# Fitting a nanobody to a DUF427 protein from Rothia

How does a nanobody grip a surface that is part exposed backbone, part grease and part charge? This site on a DUF427 domain-containing protein from an unclassified Rothia offers a strand with hydrogen-bonding groups, loops rich in leucine, proline and tryptophan, and a few charged side chains. All structures and binding effects here are computed, not measured in a laboratory.

Target sequence: MRRYTVRAVASGQEIARTSDALLIEGNFYFPSHDVISEALEPARLRTLCVWKGIARYQHVIVNGERISHGAWVYPLPLPWAWFVKGRVAFDVTQGIDVVQESTQTDINSRENRG

Starting nanobody: QVQLVESGGGSVQAGGSLRLSCAASGSTISKYNLAWFRQAPGKGREGVAVIFKGRPLYDAVKGRFTISQDNAKNTLYLQMNSLKPEDTAMYYCAALILEPTGPPGHFIISDVYWGQGTQVTVSS

Folding the sequences together gives this model.
Amino acid sequence: MRRYTVRAVASGQEIARTSDALLIEGNFYFPSHDVISEALEPARLRTLCVWKGIARYQHVIVNGERISHGAWVYPLPLPWAWFVKGRVAFDVTQGIDVVQESTQTDINSRENRG
Amino acid sequence: QVQLVESGGGSVQAGGSLRLSCAASGSTISKYNLAWFRQAPGKGREGVAVIFKGRPLYDAVKGRFTISQDNAKNTLYLQMNSLKPEDTAMYYCAALILEPTGPPGHFIISDVYWGQGTQVTVSS
């Protein structure tokens, strides 16, 4: 089980946490219910990905600081990308970190197998 | 500068069909990447179908909508089948201005020429 958290670098404040993240084209996608919704403010920017569809951008608001266009979502992705529908991805180049936590399974699998 | 006018909206029972048309003037639609967007009350405007470089790219509602263009008539279409109440929205034709961004196959939508919209209402 791999667990990931999203934190603002400056404050260390957690924005999201999940064990159900997807890694797509180098970006982690978090289920929307695992994201602190108060940290997201809708933005007008949209992008087109030729295989995922149209992304809608959001600003990330943390401790009064606004990270412009720090997150995006595909609300209606293309059929072959349905697995990202509604998930939130974060721009790690803008003072946002996605950190993997250690797993309990790795520790237990090193024990004597009896 | 391209001007877009939608038509074909209306009221329909769930399970029914509508065909939306978008007549263009002032420029040829073949110069643009084209899309249909929709906006339900209280929600943001979301893309539902795209033509990229003259080819249909996607249909966001699991094969129920088909986007097409007729360059001879300078017209964009959206065929909407198996309509559901959740498809109720204002539908907008759009000509997209795209700017390449870092990864291949990714574009900023830097500007949009919008139509004025046509209402689609699906009753249960």
């Amino acid at each position: 089980m791999r667990r990931y958290t999203v934190r603002a670098v400056a404050s260390g404040q957690e924005i999201a946490r999940t064990s159900d993240a997807l890694l797509i084209e180098g970006n982690f996608y978090f289920p929307s219910h695992d994201v602190i919704s108060e940290a997201l403010e809708p933005a007008r920017l949209r992008t087109l990905c030729v295989w995922k569809g149209i992304a809608r951008y959001q600003h990330v608001i943390v401790n009064g600081e606004r990270i412009s266009h720090g997150a995006w979502v595909y609300p209606l992705p293309l059929p072959w990308a349905w697995f990202v529908k509604g998930r939130v991805a974060f721009d790690v180049t803008q003072g946002i970190d996605v950190v993997q936590e250690s797993t309990q399974t790795d520790i237990n699998s090193r024990e004597n197998r009896g | 500068q391209v001007q877009l006018v939608e038509s074909g909206g209306g009221s329909v029972q769930a399970g029914g069909s509508l065909r939306l048309s978008c007549a263009a003037s002032g420029s040829t639609i073949s110069k643009y990447n084209l899309a249909w967007f929709r906006q339900a009350p209280g929600k943001g405007r979301e893309g539902v179908a795209v033509i990229f470089k003259g080819r249909p790219l996607y249909d966001a509602v699991k094969g129920r909508f088909t986007i097409s263009q007729d360059n001879a008539k300078n017209t964009l279409y959206l065929q909407m089948n198996s309509l559901k109440p959740e498809d109720t929205a204002m539908y907008y034709c759009a000509a997209l201005i795209l700017e390449p961004t870092g990864p291949p196959g990714h574009f900023i939508i830097s500007d949009v020429y919008w139509g004025q919209g046509t209402q689609v209402t699906v009753s249960s």

Numbering runs sequentially along each chain, not by an antibody scheme. Initially, the binder's CDR3 loop pairs its backbone with target Arg46, Leu48 and Val50, while CDR2 and the framework cover nearby nonpolar side chains. Each round makes swaps in the template, the best design so far, and is compared with it.

## Round 1: L57Y/G105R/I108F

Q: Is the L57Y/G105R/I108F variant predicted to gain or lose affinity for the target?

A: Predicted to lose a great deal. In the template, binder Leu57 rests against target Leu48 and Val50, binder Gly105 hydrogen-bonds to the target Val50 backbone, and binder Ile108 only grazes the strand. All three grow, so crowding is plausible, but the variant has no reliable placement to inspect. The template stays.

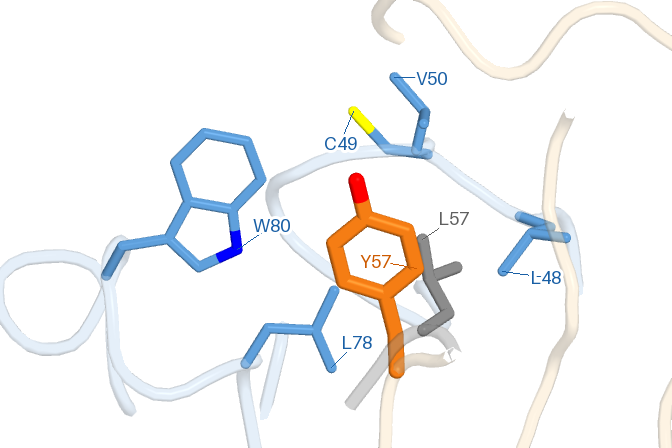
L57Y near target Leu48, Val50 and Leu78, with the old side chain gray, the new one orange and target residues blue. In every panel, a dashed line is a polar contact in that particular model; the description keeps to bonds found in a majority of the models.

## Round 2: L57F/I108F/I109H

Q: With L57F/I108F/I109H, would the modelled complex be more or less stable?

A: Much less stable, with no dependable binding geometry. Binder Ile109 normally bonds to the backbone of target Arg46 and nestles against Arg46, Thr47, Leu48 and Ile54. Polar histidine may suit that spot poorly, though either new phenylalanine could also be responsible.

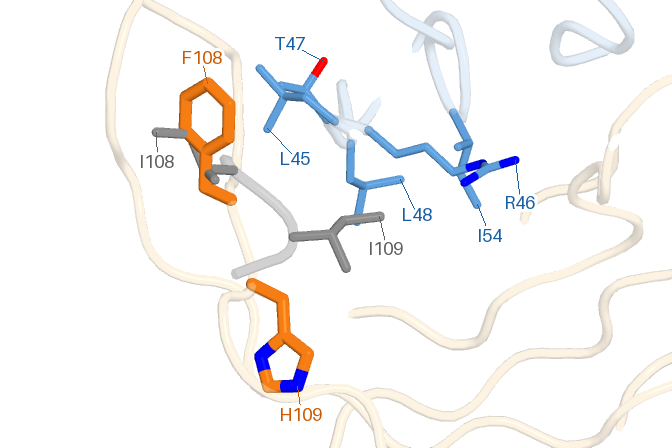
I109H and I108F laid onto the earlier pose, near target Arg46, Thr47, Leu48 and Ile54.

## Round 3: F107V/I108V/I109K

Q: Is predicted binding worse or better with F107V/I108V/I109K?

A: Far worse, and the variant cannot be placed with confidence. Binder Phe107, whose backbone pairs with target Leu48, loses its ring, while binder position 109 gains a positive charge beside target Arg46. Either could hurt, and the trimming at 108 is not tested separately.

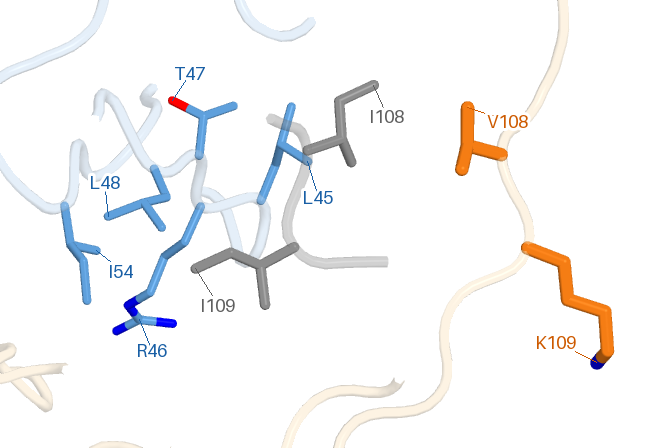
I109K and I108V laid onto the earlier pose, near target Leu45, Arg46 and Ile54.

## Round 4: F107S

Q: Is F107S predicted to raise or lower affinity?

A: Predicted to lower it sharply, and no credible complex emerges. Serine could make the same backbone hydrogen bond to target Leu48, so that contact does not explain the loss. The ring may instead hold CDR3 in the shape needed for pairing.

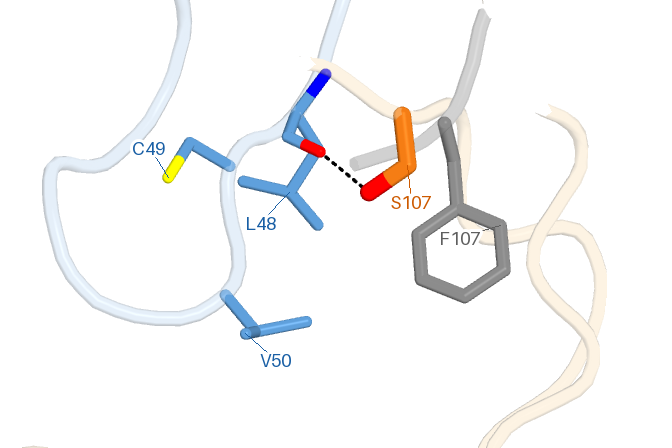
F107S near target Leu48, Cys49 and Val50.

## Round 5: Y58L

Q: If Y58L went into the binder, would the predicted complex be more or less stable?

A: More stable. In CDR2, Tyr58 lies against target Gly53, Ile54 and Leu78. Leucine meets target Pro79 and Trp80 instead, and neighbouring binder Leu57 picks up target Leu78. A smaller nonpolar side chain probably lets CDR2 settle against this greasy loop. Y58L joins the template.

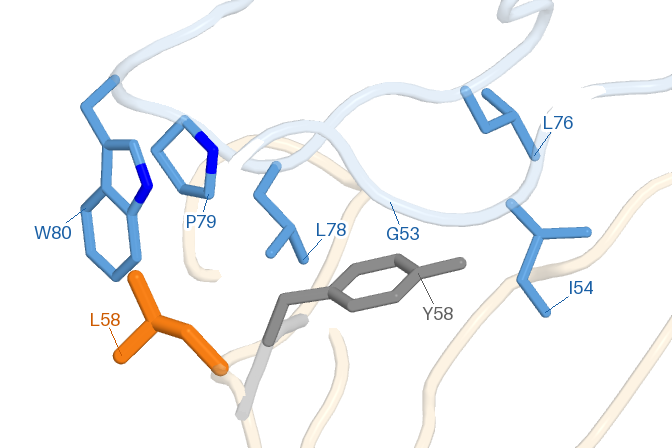
Y58L near target Ile54, Leu78, Pro79 and Trp80.

## Round 6: V50L/F107S/I109T

Q: Is modelled binding worse or better with V50L/F107S/I109T?

A: Far worse, leaving the binder's placement uncertain. Binder Val50 and Ile109 both normally cover target Leu48 and Ile54; one grows while the other becomes smaller and more polar. F107S was already damaging alone, so this says little about those two swaps.

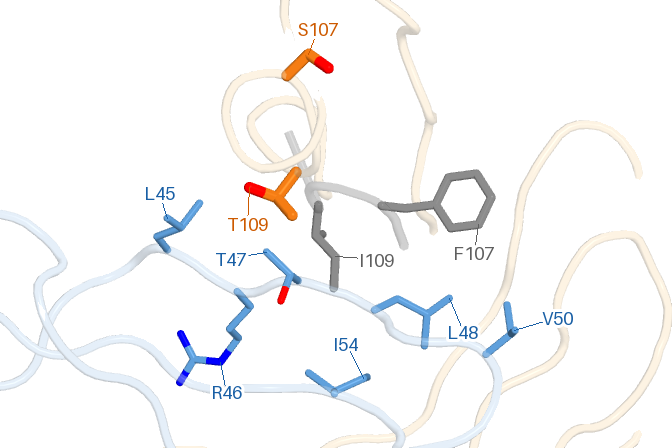
I109T and F107S laid onto the earlier pose, near target Arg46, Leu48, Val50 and Ile54.

## Round 7: P103R

Q: Is the P103R variant expected to gain or lose affinity?

A: Expected to gain. Pro103 in CDR3 has no lasting contact with the target, whereas arginine forms a salt bridge with target Glu25. Its long, positive side chain appears to recruit an acidic partner that proline cannot use. P103R is carried forward.

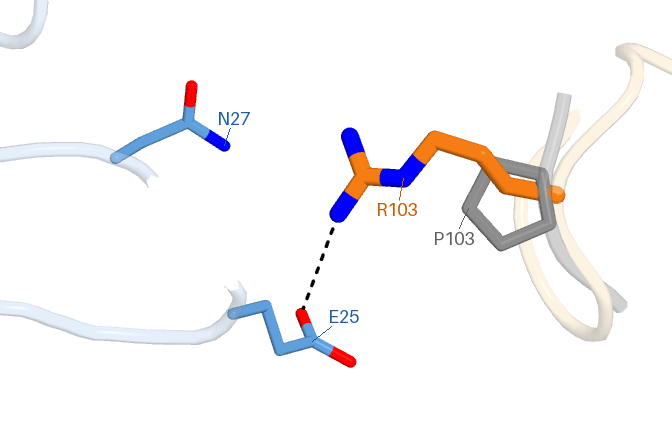
P103R near target Glu25 and Asn27.

## Round 8: H106M

Q: Would H106M make the computed complex more or less stable?

A: About equally stable. Binder His106 leans on target Cys49, while methionine leans on target Thr47. One contact along the strand seems simply to replace another, and the template keeps histidine.

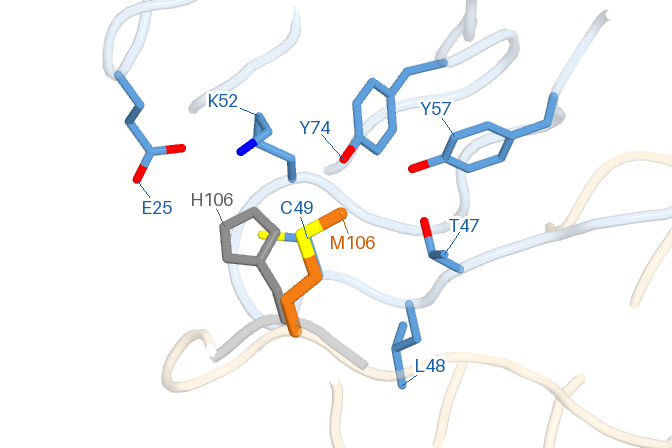
H106M near target Thr47, Cys49 and Tyr74.

## Round 9: F52I/F107L/I109F

Q: Is binding predicted to be worse or better with F52I/F107L/I109F?

A: Far worse, without a trustworthy docked structure. The swaps remove the binder's Phe52 ring from target Leu48 and Val50, remove the ring at 107, and add one where Ile109 fits against the strand. Every replacement is nonpolar, so shape presumably matters as well as greasiness.

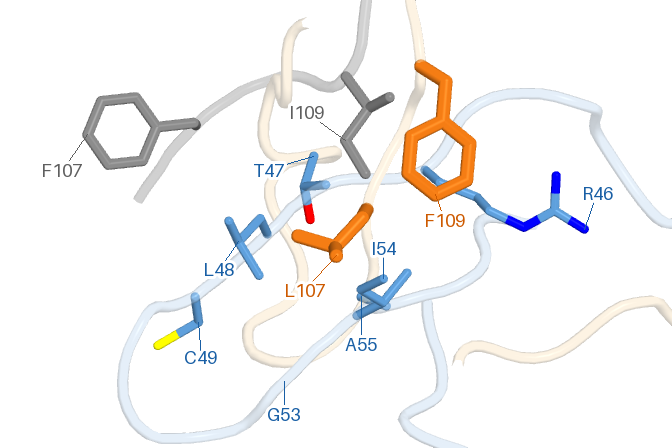
I109F and F107L laid onto the earlier pose, near target Arg46, Leu48 and Ile54.

## Round 10: L58Y/F107Y/S110T

Q: Is L58Y/F107Y/S110T predicted to raise or lower affinity?

A: Predicted to lower it. Binder residue 58 leaves target Pro79 for Gly53, Ile54 and Leu78, adding a hydrogen bond to the Ile54 backbone. Binder Tyr107 keeps the bond to target Leu48, and position 110 still makes no stable contact. Undoing round 5 is the natural suspect, despite the extra hydrogen bond, but it is not isolated here.

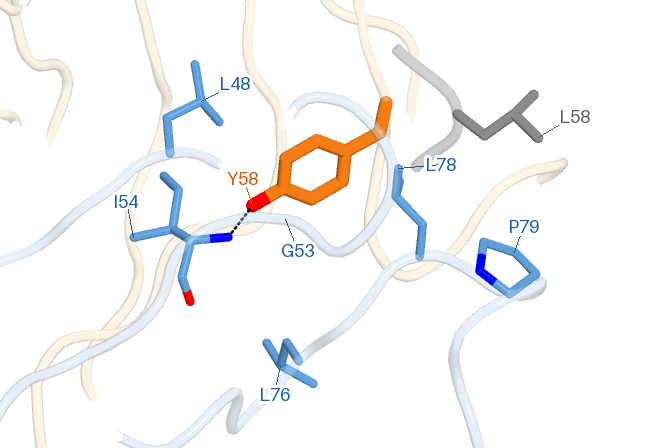
L58Y near target Gly53, Ile54, Leu78 and Pro79.

## Round 11: F107Y

Q: With F107Y alone, would the modelled complex be more or less stable?

A: About equally stable. Tyrosine preserves both the ring and the backbone bond to target Leu48, consistent with a need for aromatic bulk. This also points to the other swaps for round 10's loss. The template is unchanged.

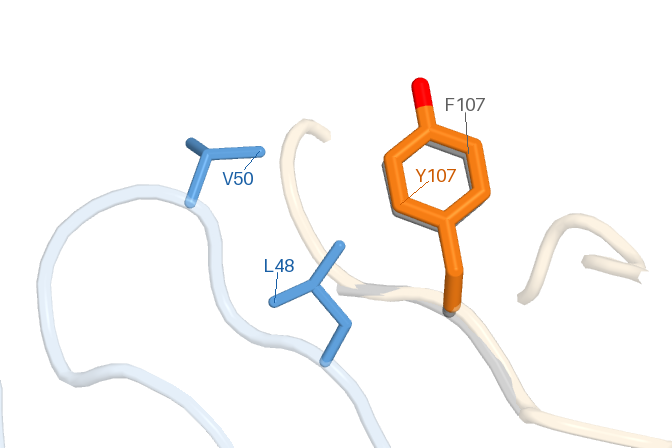
F107Y near target Leu48 and Val50.

## Round 12: L58P

Q: Is predicted binding worse or better with L58P?

A: Neither; essentially unchanged. Proline keeps leucine's contact with target Pro79 and also touches Trp80, while binder His106 gains target Thr47. Either compact nonpolar residue seems to suit this loop, and leucine stays.

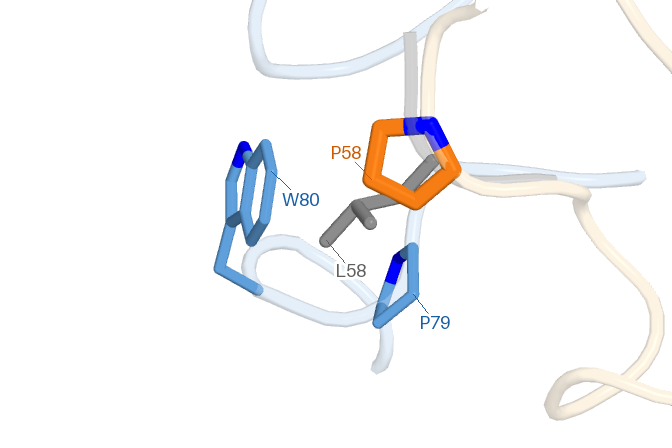
L58P near target Pro79 and Trp80.

## Round 13: L57S/D59S/L98P

Q: Is the L57S/D59S/L98P variant expected to gain or lose affinity?

A: Expected to lose heavily, and no convincing complex forms. Binder Leu57 spans target Val50 and Leu78, which small, polar serine would struggle to do. Binder Asp59 only brushes target Leu78 and Pro79, and binder Leu98 skims target Leu48, though proline there could distort CDR3. The effects cannot be separated.

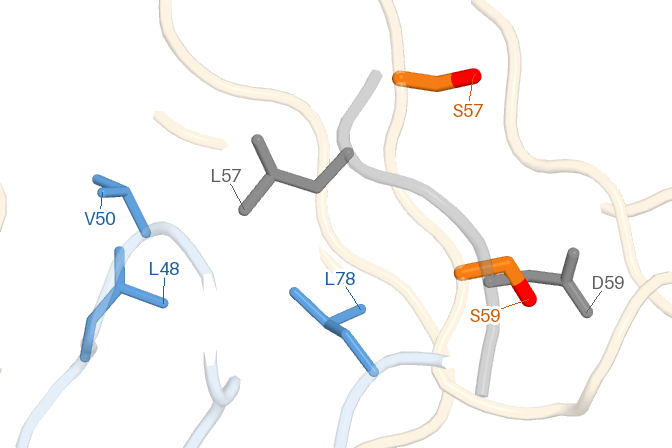
L57S and D59S near target Leu48, Val50 and Leu78.

## Round 14: L57P

Q: If L57P went into the binder, would the predicted complex be more or less stable?

A: Much less stable. Proline gives up target Val50 and Leu78 and finds no regular partner. Binder Phe37, Val50 and Leu58 also lose target Arg46, Ile54 and Pro79, respectively, although binder Leu98 gains target Leu48. Such widespread change suggests that proline bends CDR2 or shifts the whole binder.

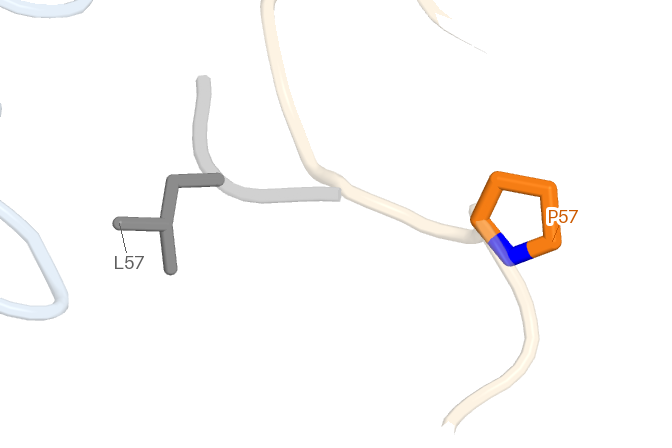
L57P with the old binder laid onto the new pose and no target residues drawn.

## Round 15: G105D/H106L/F107Y

Q: Is modelled binding worse or better with G105D/H106L/F107Y?

A: Better. Binder Asp105 keeps the backbone bond to target Val50 and adds a hydrogen bond to target Trp51, despite sitting near the like charge of target Glu25. Binder Leu106 retains target Cys49, and binder Tyr107 still pairs with target Leu48. F107Y alone was neutral, so the new hydrogen bond or the leucine may account for the gain. All three enter the template.

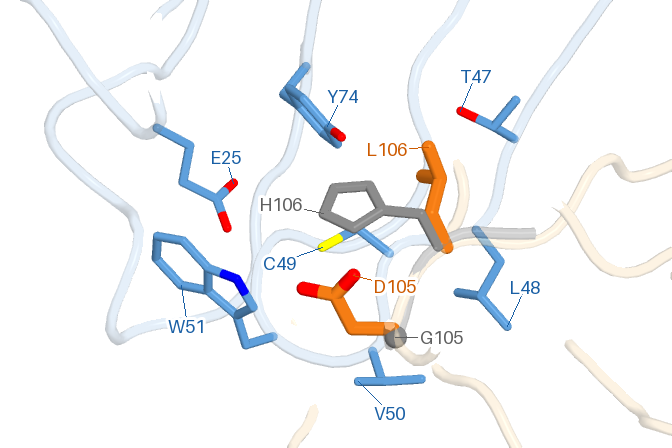
H106L and G105D near target Glu25, Cys49, Val50 and Trp51.

## Round 16: F52H/L57F/Y107F

Q: Is F52H/L57F/Y107F predicted to raise or lower affinity?

A: Predicted to lower it greatly. Binder Phe52 covers target Leu48 and Val50, but histidine hardly reaches Leu48, and binder Asp105 loses its bond to target Trp51. Binder Phe57 keeps target Val50 and Leu78, while binder Phe107 keeps its backbone bond and touches target Val50. Lost nonpolar cover at 52 is a plausible, unisolated cause.

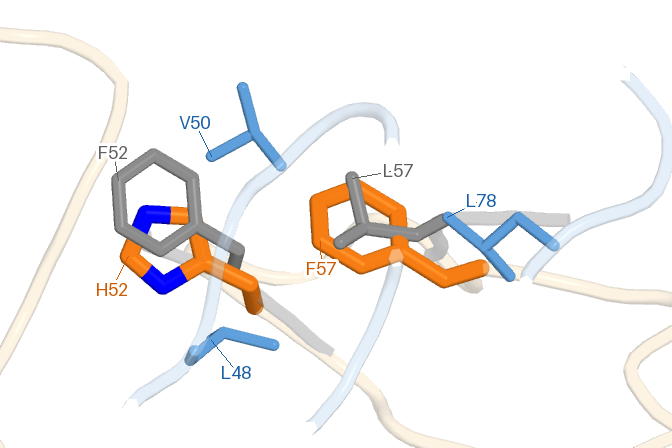
L57F and F52H near target Leu48, Val50 and Leu78.

## Round 17: L58Y/D105G/Y107F

Q: With L58Y/D105G/Y107F, would the computed complex be more or less stable?

A: Less stable. Binder Gly105 loses the hydrogen bond to target Trp51. Two repulsions also vanish, binder 105 with target Glu25 and binder Arg103 with target Lys52, without rescuing the variant. Binder Tyr58 keeps target Pro79 and Trp80 this time, and the backbone bonds at 105 and 107 persist. The lost hydrogen bond may matter, as may tyrosine's bulk. The template stays.

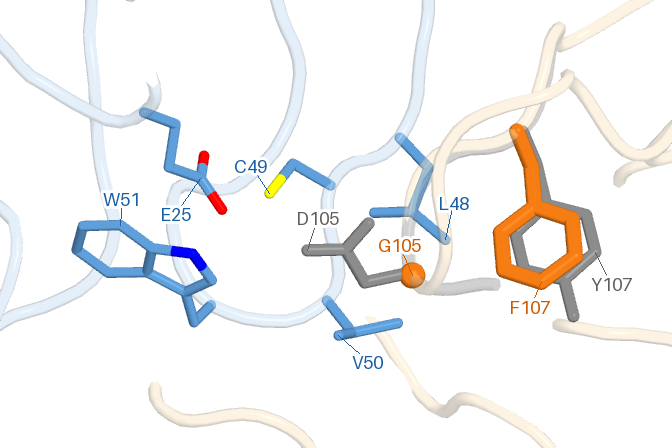
D105G and Y107F near target Glu25, Leu48, Val50 and Trp51.

## The design with Y58L/P103R/G105D/H106L/F107Y

The best design is the round 15 template. It is predicted to bind far better than the starting nanobody, with a confidently modelled interface.

Final sequence: QVQLVESGGGSVQAGGSLRLSCAASGSTISKYNLAWFRQAPGKGREGVAVIFKGRPLLDAVKGRFTISQDNAKNTLYLQMNSLKPEDTAMYYCAALILEPTGRPDLYIISDVYWGQGTQVTVSS

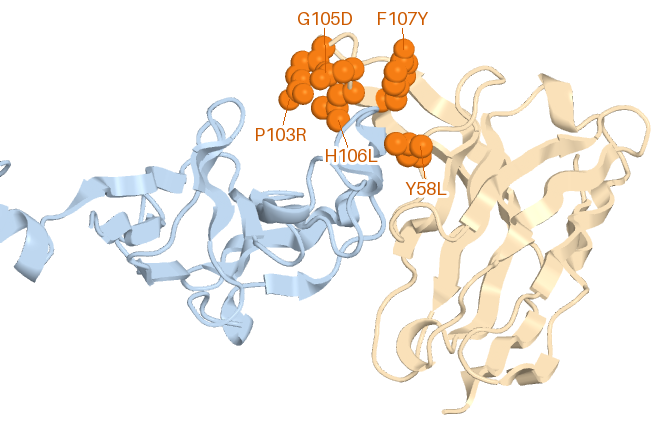
The whole final complex, with the target pale blue, the binder pale orange and side chains that differ from the start as orange spheres.

## What this target wants

The predictions favor a CDR3 whose backbone at 105, 107 and 109 pairs with target Val50, Leu48 and Arg46. Binder position 107 appears to need phenylalanine or tyrosine. Ile109 is safest kept, although its replacements were only tried in combination.

They also favor nonpolar cover from CDR2: binder Val50 and Phe52 over target Leu48, binder Leu57 between target Val50 and Leu78, and leucine or proline at 58 against target Pro79 and Trp80. Binder framework residues Phe37, Arg45, Glu46 and Ala60 add untested contacts.

Nearby, the models prefer binder Arg103 for target Glu25, and binder Asp105 and Leu106, as a pair, beside target Trp51 and Cys49. They argue against serine at 107, proline at 57 and tyrosine at 58 and, less certainly, against polar replacements at 52, 57 or 109.